Biochemist: What surface does this minibinder cover on the ASP external chaperone domain-containing protein from a Deltaproteobacteria bacterium?

The target reads: MIGLWLMCSGVLIPQSAWSLDPALREAFIASLPRGETFENDGSTYVWLPTLRAEKTDGRKAESSMNANAGSALTNPKMEDVIERKGLFAVYRRSLAGEASIHAVSGSSGDVQTYPVVLNLETKSLGIITGNLWLKLKDMQDARPIAEAFNMTLSFVNIAMETAFYEFPADVNILTLRKHLEADARISLVTLDMVDRISHPR

The starting binder reads: DDYDKQKFYKLKAELRLADGDEDDWEPATFLVMYNSKTKVLYLISRQIGSLKLTFNDGSDDDADTIKAIVEELDFIRNFTLEEL

Structure prediction before any mutation:
């Protein structure tokens, strides 16, 4: 009878009800509009343009460390959050046009929001961060590539022939990835993701 | 810019859930990059993404420095560190 009550009182639906009934979660996600598909790190994903993620405030750094505080949810109500994954809360919202659904949003005055995707193999949600990995043919190209694509080079792993980058907010990720994949110096482009299962509360 | 001062580690730990109780911990594995020249540490996992930390003071041993930094984080516990 809880399910019938929830249908009659939409704004009072408990977030955790979906974590207790996998079939309801699966049906909800299956009903969402889908964007483009893409391959990443050996798996196939699809964009879910009506979902976004925000970082949650789950910790504080002490004075000897330089870590940023987490963020509070600025846009969604509690009932709009559908799942917590790692340090992120996933919610229903579309704030901007097509370019923003394929970007980390960093608009002035707003907290950053992150794109949400569906792993088509595991049926789990993934969150695209503002980072990516490049496998390079010549590691001396790591810094020139950062400059050419307006990215920040975070570090290189010479033994693995990979480099880790931060790309800017409000950049179209599909366009950036396409341009990186076309560059002859780059063997592989991998988007950094949060896509491991977490337990919502 | 001195890439031979970067070292990579695997950190196995328990990670506190963002909005869980003090007893809500889950297993986690992190890729760690530590640069002893710049004193920059990255913790990377598919559970939280990437976390960049800087540290002004440390021991001469890179592993001991990493452990000291991680011990100050209240969302990680019960960790082991293995150089890759």
């Amino acid at each position: 009878m809880i399910g019938l009550w929830l249908m009659c009182s939409g704004v009072l639906i408990p977030q955790s009800a979906w974590s207790l009934d996998p079939a309801l979660r699966e049906a909800f996600i299956a009903s969402l509009p889908r964007g483009e598909t893409f391959e990443n790190d050996g798996s196939t994903y699809v964009w879910l343009p009506t979902l976004r993620a925000e970082k949650t405030d789950g910790r504080k750094a002490e004075s000897s460390m330089n870590a940023n505080a987490g963020s509070a949810l600025t846009n969604p109500k509690m009932e709009d959050v559908i799942e917590r994954k790692g340090l992120f809360a996933v919610y229903r919202r579309s704030l901007a046009g097509e370019a923003s659904i394929h970007a980390v949003s960093g608009s002035s005055g707003d907290v950053q929001t992150y794109p949400v995707v569906l792993n088509l193999e595991t049926k789990s949600l993934g969150i695209i961060t503002g980072n990516l990995w490049l496998k390079l043919k010549d590691m001396q190209d790591a810094r020139p590539i950062a400059e050419a694509f307006n990215m920040t080079l975070s570090f290189v792993n010479i033994a693995m022939e990979t480099a880790f980058y931060e790309f800017p907010a409000d950049v179209n990720i599909l366009t950036l990835r396409k341009h990186l994949e076309a560059d002859a110096r780059i063997s592989l482009v991998t988007l950094d993701m949060v896509d491991r299962i977490s337990h919502p509360r | 810019d001195d890439y031979d001062k970067q070292k990579f580690y695997k950190l196995k730990a328990e990670l506190r859930l963002a909005d869980g109780d003090e007893d809500d911990w889950e297993p986690a594995t992190f890729l760690v990059m530590y640069n002893s020249k710049t004193k920059v540490l990255y913790l990377i996992s598919r559970q939280i993404g990437s976390l960049k930390l800087t540290f002004n003071d440390g021991s001469d041993d890179d592993a001991d420095t990493i452990k000291a930094i991680v011990e100050e984080l209240d969302f990680i516990r019960n960790f082991t560190l293995e150089e890759l």

Structural biologist: It covers a strand surface bearing the target's Trp133, Phe155 and Phe164, bordered by charged residues such as Arg143, Asp195 and Arg196. Every structure and binding effect here is a computational judgment of a modelled interface, not a measurement.

Biochemist: What do the binder mutations A18D, Y42K and V70I do?

Structural biologist: They are predicted to be severely damaging, leaving no reliable pose. The binder's Tyr42, on its third strand, lay against target Ser154 and Phe155, whereas Ala18 and Val70 contributed little contact. Swapping that ring for a charge is a plausible cause, though not isolated.

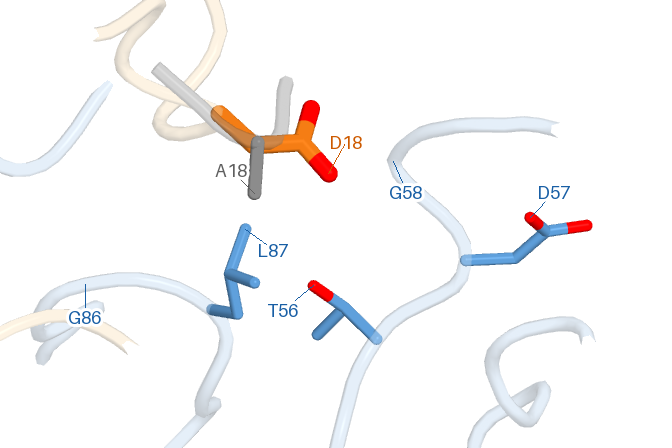
A18D is overlaid on the earlier pose, old side chain gray and new orange, with target Gly86 and Leu87 in blue. Throughout, dashed lines are the polar contacts of just the one model drawn; only those that persist from model to model count as bonds in the text.

Biochemist: And Y3F, E26M, R46A and E72Q?

Structural biologist: This variant underperforms badly in silico, also without a dependable pose. Binder Tyr3, which rested on target Val156, loses its hydroxyl, and binder Arg46 loses the charge that paired with target Asp195. Either could matter.

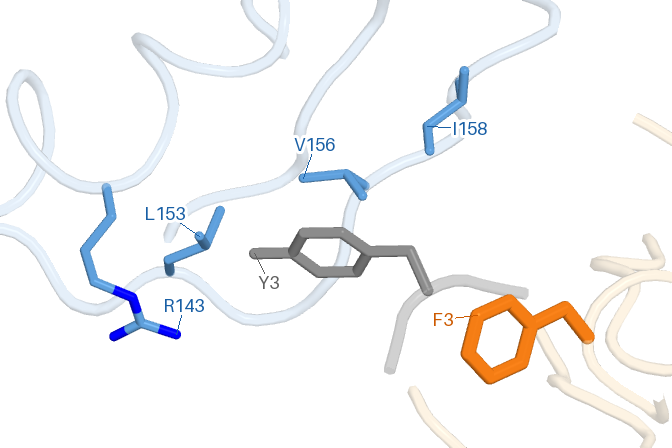
Y3F is overlaid on the earlier pose near target Arg143, Leu153 and Val156.

Biochemist: How about A18P, D19N and Y42W?

Structural biologist: The combination is computed to be favorable and becomes the incumbent, the best design so far. Binder Trp42 keeps tyrosine's partners and also reaches target Asn131, Phe164 and Glu166, as suits a broader ring. In a binder loop, Pro18 meets target Arg196, and Asn19 hydrogen bonds to the backbone of target Arg84. The credit cannot be divided.

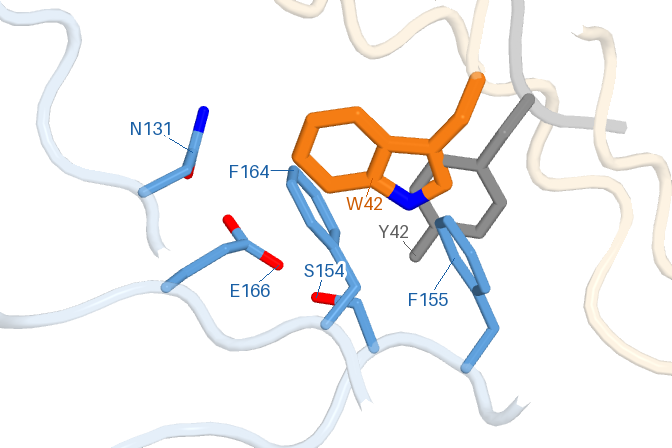
Y42W is shown with target Asn131, Ser154, Phe155, Phe164 and Glu166.

Biochemist: What happens with Q6S, L15F, L17D and W42F?

Structural biologist: They underperform in silico, so the incumbent stays. Binder Phe42 retains the target's Phe155, Phe164 and Glu166 but gives up its Asn131 and Ser154. That smaller footprint may outweigh a new salt bridge from binder Asp17 to target Arg196.

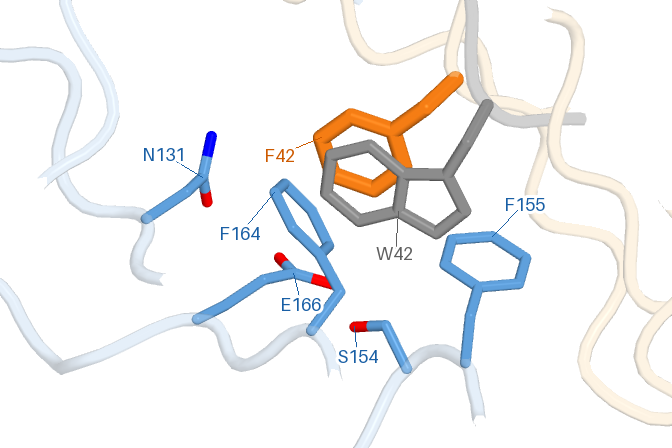
W42F is shown among target Asn131, Ser154, Phe155 and Phe164.

Biochemist: What about T38K with S50A?

Structural biologist: The pair is predicted to be advantageous and is carried forward. On the binder's fourth strand, Ala50 gives up serine's side-chain hydrogen bond to target Asp192, keeping the backbone bond and the contact with target Phe164. A methyl group may suit that aromatic neighbor better, although binder Lys38 also arrives, grazing target Leu153 and Ser154.

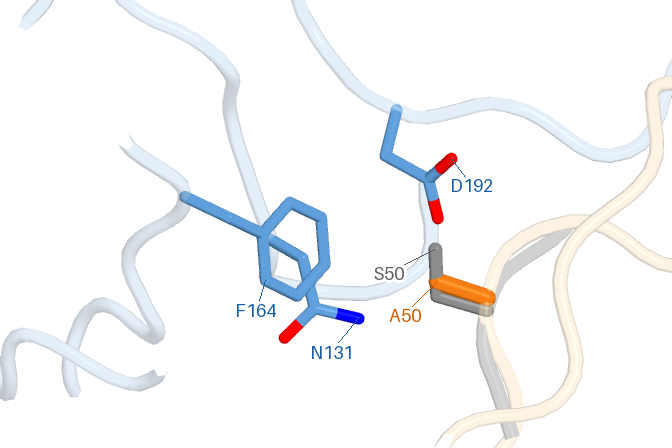
S50A is shown beside target Asn131, Phe164 and Asp192.

Biochemist: How do Y3N, F8Y and W42Y fare?

Structural biologist: They are computed to be highly unfavorable, and no trustworthy pose emerges. Binder Tyr3 had covered target Arg143, Leu153 and Val156, and binder Phe8 touched target Phe155 and Asn157. Altering both while shrinking Trp42 probably disturbs too much aromatic packing.

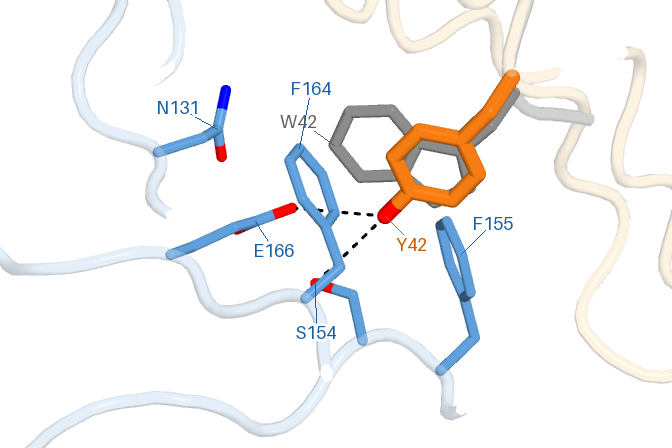
W42Y is shown with target Phe155, Phe164 and Glu166.

Biochemist: And L17D, E26N, D57K and E72D?

Structural biologist: This set outperforms the incumbent in silico and replaces it. The mutated residues' contacts hardly explain why: binder Asp17 and Asn26 only brush target Ser198, and Lys57 has no steady partner. The binder's helical Asp72 keeps a backbone bond with target Lys60 but loses glutamate's salt bridge to target Arg59. The benefit may be indirect, since binder Pro18 gains target Lys85 and Asn19 regains its bond to target Arg84.

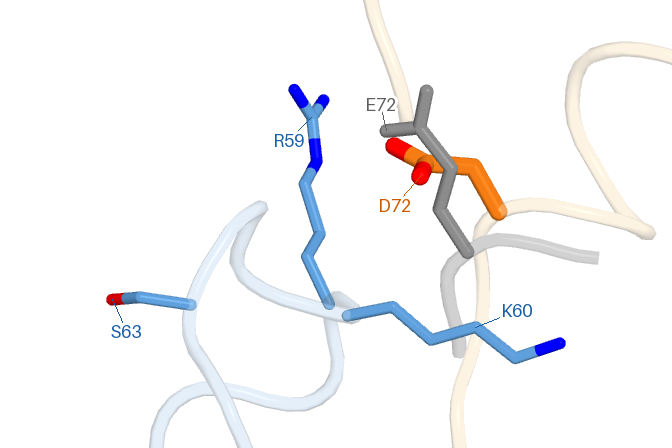
E72D is shown near target Arg59, Lys60 and Ser63.

Biochemist: What comes of D2Q, M33G, I44N and L53F?

Structural biologist: The prediction is severe damage, with no credible pose. The binder's strand residues Met33 and Ile44 both met target Phe155, and Ile44 also met target Trp133. Glycine and asparagine would cover those rings poorly and might weaken the binder's sheet. Binder Asp2's salt bridge to target Arg143 is forfeited too.

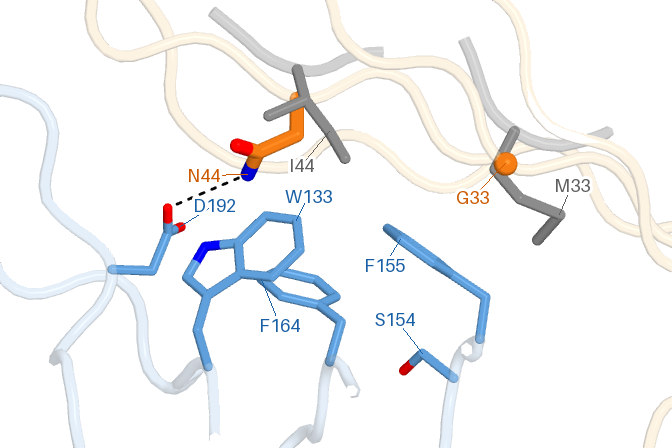
I44N and M33G are shown with target Trp133, Phe155 and Phe164.

Biochemist: What about Y3S and D17Q?

Structural biologist: Together they underperform heavily in silico. Binder Tyr3 hydrogen bonded to target Arg143 and nestled against the target's Leu153, Phe155 and Val156, while Ser3 holds nothing steadily. Position 17 had little contact to lose, so the missing ring is the likelier cause, though the binder's Asn19 also releases target Arg84.

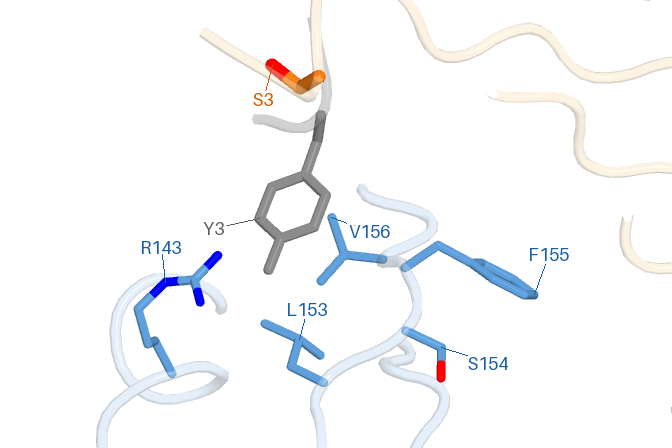
Y3S is shown near target Arg143, Leu153, Phe155 and Val156.

Biochemist: And Y3M with G49N, A50S and T54F?

Structural biologist: That is computed to be very unfavorable. Binder Met3 touches target Ser154 and Phe155 but abandons target Arg143, while binder Asn49 and Ser50 bond to the backbone of target Met193. The pose shifts, so these bonds may reflect a poorer overall arrangement.

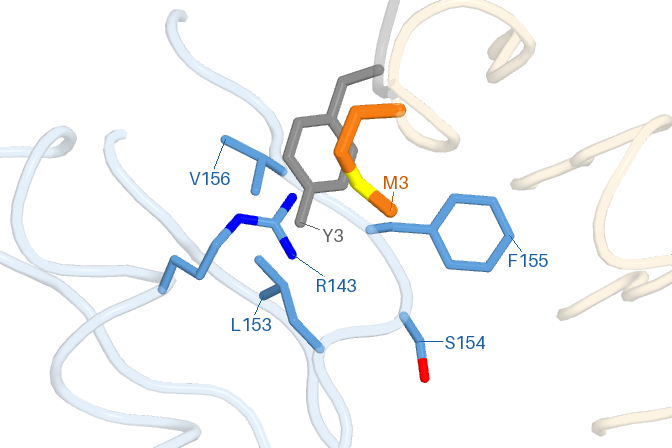
Y3M is shown with target Arg143, Ser154 and Phe155.

Biochemist: How do K12T, N26E and L51D behave?

Structural biologist: They are predicted to be strongly damaging, and the pose becomes uncertain. Binder Leu51 sat on target Leu87, Asn26 skimmed target Ser198, and Lys12 had no steady partner. Added negative charge might contribute, but these contacts cannot identify the cause.

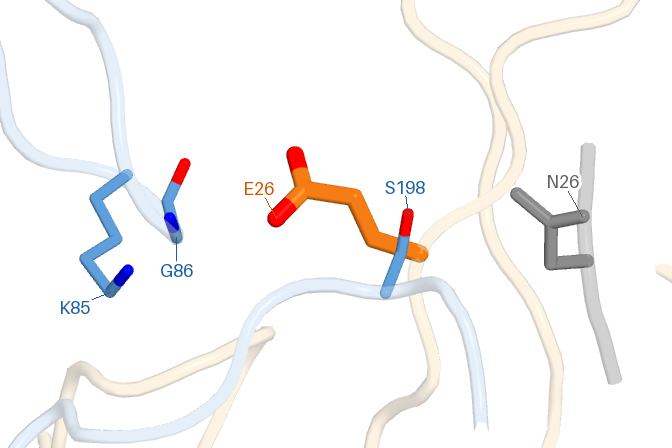
N26E is overlaid on the earlier pose near target Lys85, Gly86 and Ser198.

Biochemist: What of D2S, W42A, Q47I and A50G?

Structural biologist: In silico they underperform by a wide margin, yielding no convincing pose. Binder Trp42 and Ala50 both covered target Phe164, so trimming them probably leaves a gap. Binder Ser2 also lacks the charge to pair with target Arg143.

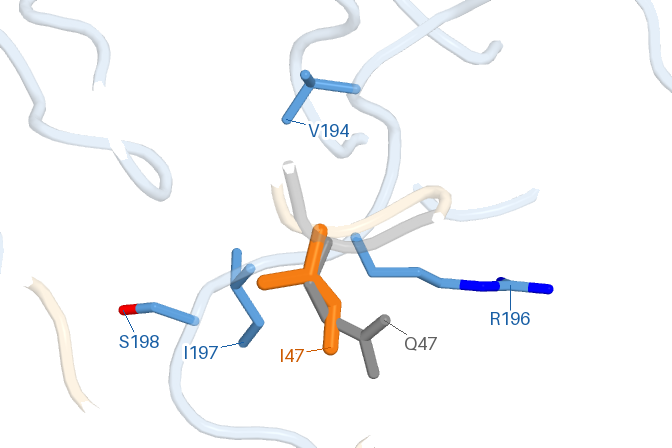
Q47I is shown near target Val194, Arg196, Ile197 and Ser198.

Biochemist: And R46P, Q47E and L51D?

Structural biologist: These are predicted to be tolerated, about level with the incumbent, which stays. Binder Pro46 keeps a backbone bond with target Asp195 and loses arginine's contacts with target Arg196, but also their charge repulsion. Glu47 remains peripheral. Binder Asp51 still touches target Leu87 and adds a salt bridge to target Lys55, so L51D need not be harmful.

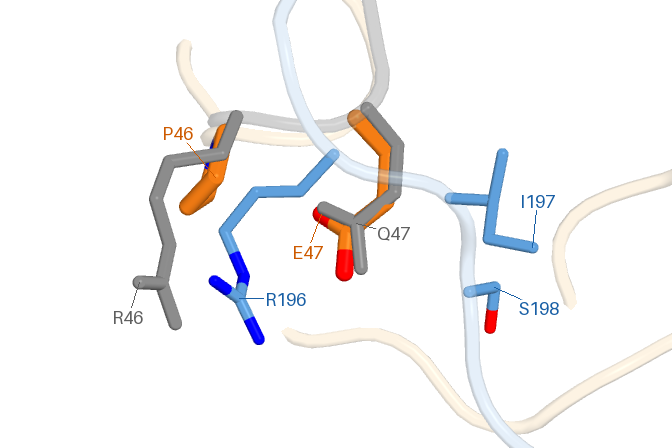
R46P and Q47E are shown beside target Arg196, Ile197 and Ser198.

Biochemist: What happens with R16K, N19D, W42Y and A50S?

Structural biologist: The variant is computed to be markedly unfavorable. Binder Tyr42 hydrogen bonds to target Glu166 but loses target Asn131 and Ser154, and binder Asp19 drops the bond to target Arg84. Binder Ser50 restores a hydrogen bond to target Asp192. The polar gains apparently cannot repay the losses.

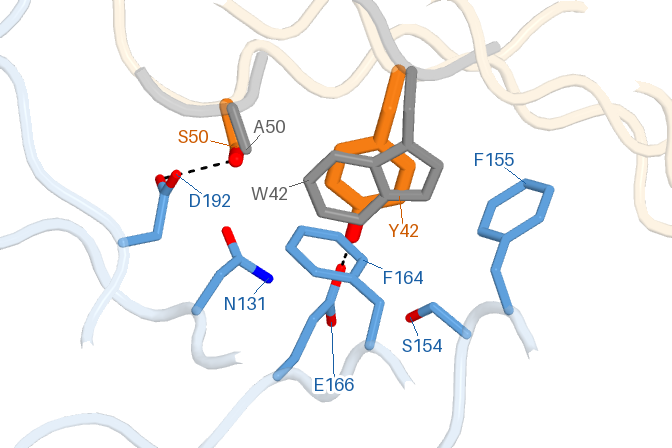
W42Y and A50S are shown with target Phe164, Glu166 and Asp192.

Biochemist: How about Y3L, P18A, R46S and F75D?

Structural biologist: They are predicted to be very damaging. Binder Leu3 keeps target Leu153 and Val156 but loses target Arg143 and Phe155, suggesting that hydrophobicity alone is insufficient. Binder Ser46 trades target Arg196 for a bond to the backbone of target Ile197, Asp75 lets go of target Gly58, and Ala18 retains proline's partners.

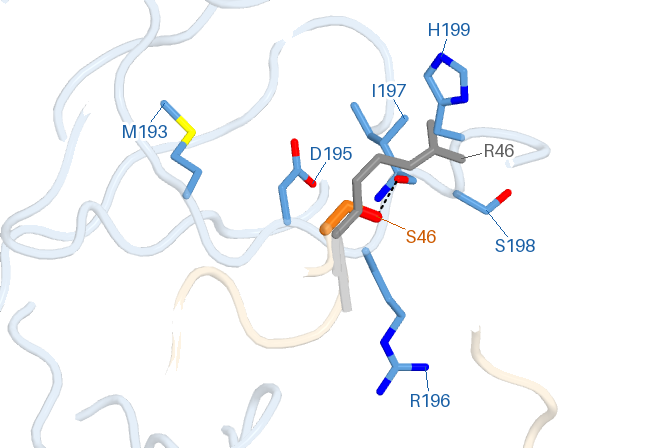
R46S is shown with target Asp195, Arg196 and Ile197.

Biochemist: And D2Q, Y3Q, D17K and R46G?

Structural biologist: This variant underperforms sharply in silico. Binder Gln2 makes no salt bridge and Gln3 no steady contact, leaving target Arg143 almost unattended. Binder Gly46 keeps the backbone bond with target Asp195, as the tolerated proline did, so I suspect the N-terminal losses more.

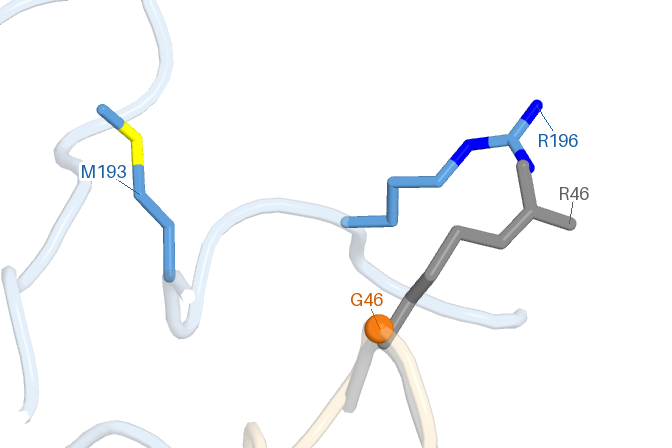
R46G is shown near target Met193 and Arg196.

Biochemist: What do P18S, N26S, L53H and D72A do?

Structural biologist: They are computed to be strongly unfavorable. Binder Ser18 only grazes target Arg84, where proline packed against both it and target Lys85, and binder Ala72 loses the backbone bond with target Lys60. The pose moves, and binder Trp42 leaves target Phe164. A more flexible loop may be partly responsible.

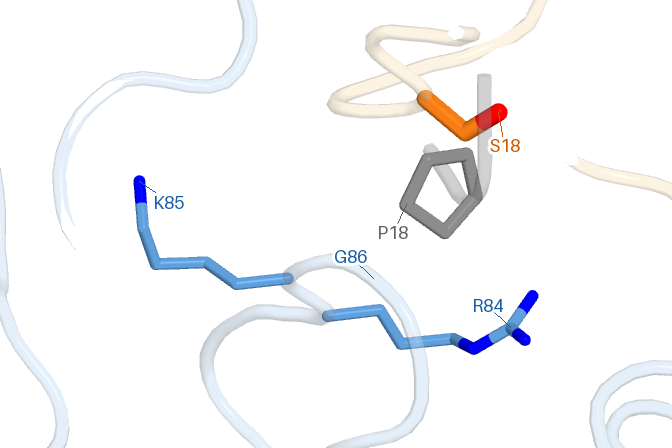
P18S is shown beside target Arg84, Lys85 and Gly86.

Biochemist: Which design comes out best?

Structural biologist: The incumbent carrying L17D, A18P, D19N, E26N, T38K, Y42W, S50A, D57K and E72D. It far outperforms the start in silico, with a confidently predicted interface.

Its sequence is: DDYDKQKFYKLKAELRDPNGDEDDWNPATFLVMYNSKKKVLWLISRQIGALKLTFNKGSDDDADTIKAIVEDLDFIRNFTLEEL

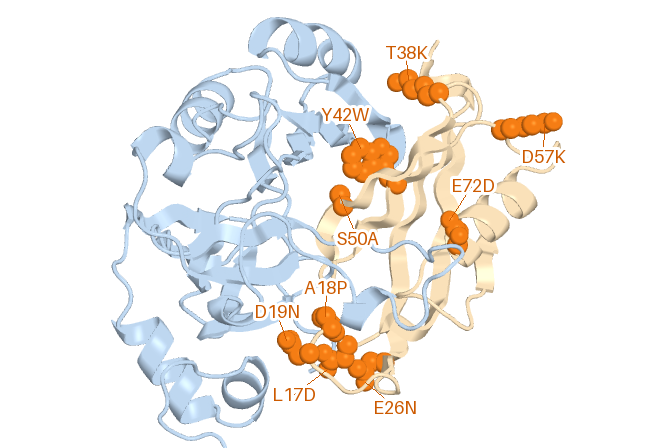
The whole final complex shows the target pale blue, the binder pale orange, and side chains that differ from the start as orange spheres.

Biochemist: So what does this target want from a binder?

Structural biologist: The predictions favor broad hydrophobic coverage of the target's Trp133, Phe155 and Phe164, supplied by binder Trp42 with Phe8, Met33, Ile44 and a small Ala50. At target Arg143 they favor an acid at binder position 2 and tyrosine at 3, offering both a ring and a hydrogen bond. Around the rim, they favor binder Pro18 and Asn19 against target Arg84 and Lys85, Lys52 paired with target Glu166, and backbone bonds from binder positions 46 and 72 to target Asp195 and Lys60.

Binder positions 46, 47 and 51 appear to allow some variation. The predictions argue against replacing Tyr3, shrinking Trp42, or trading hydrophobic packing for extra polar contacts. Because the mutations always came in groups, each preference for a single position remains an inference.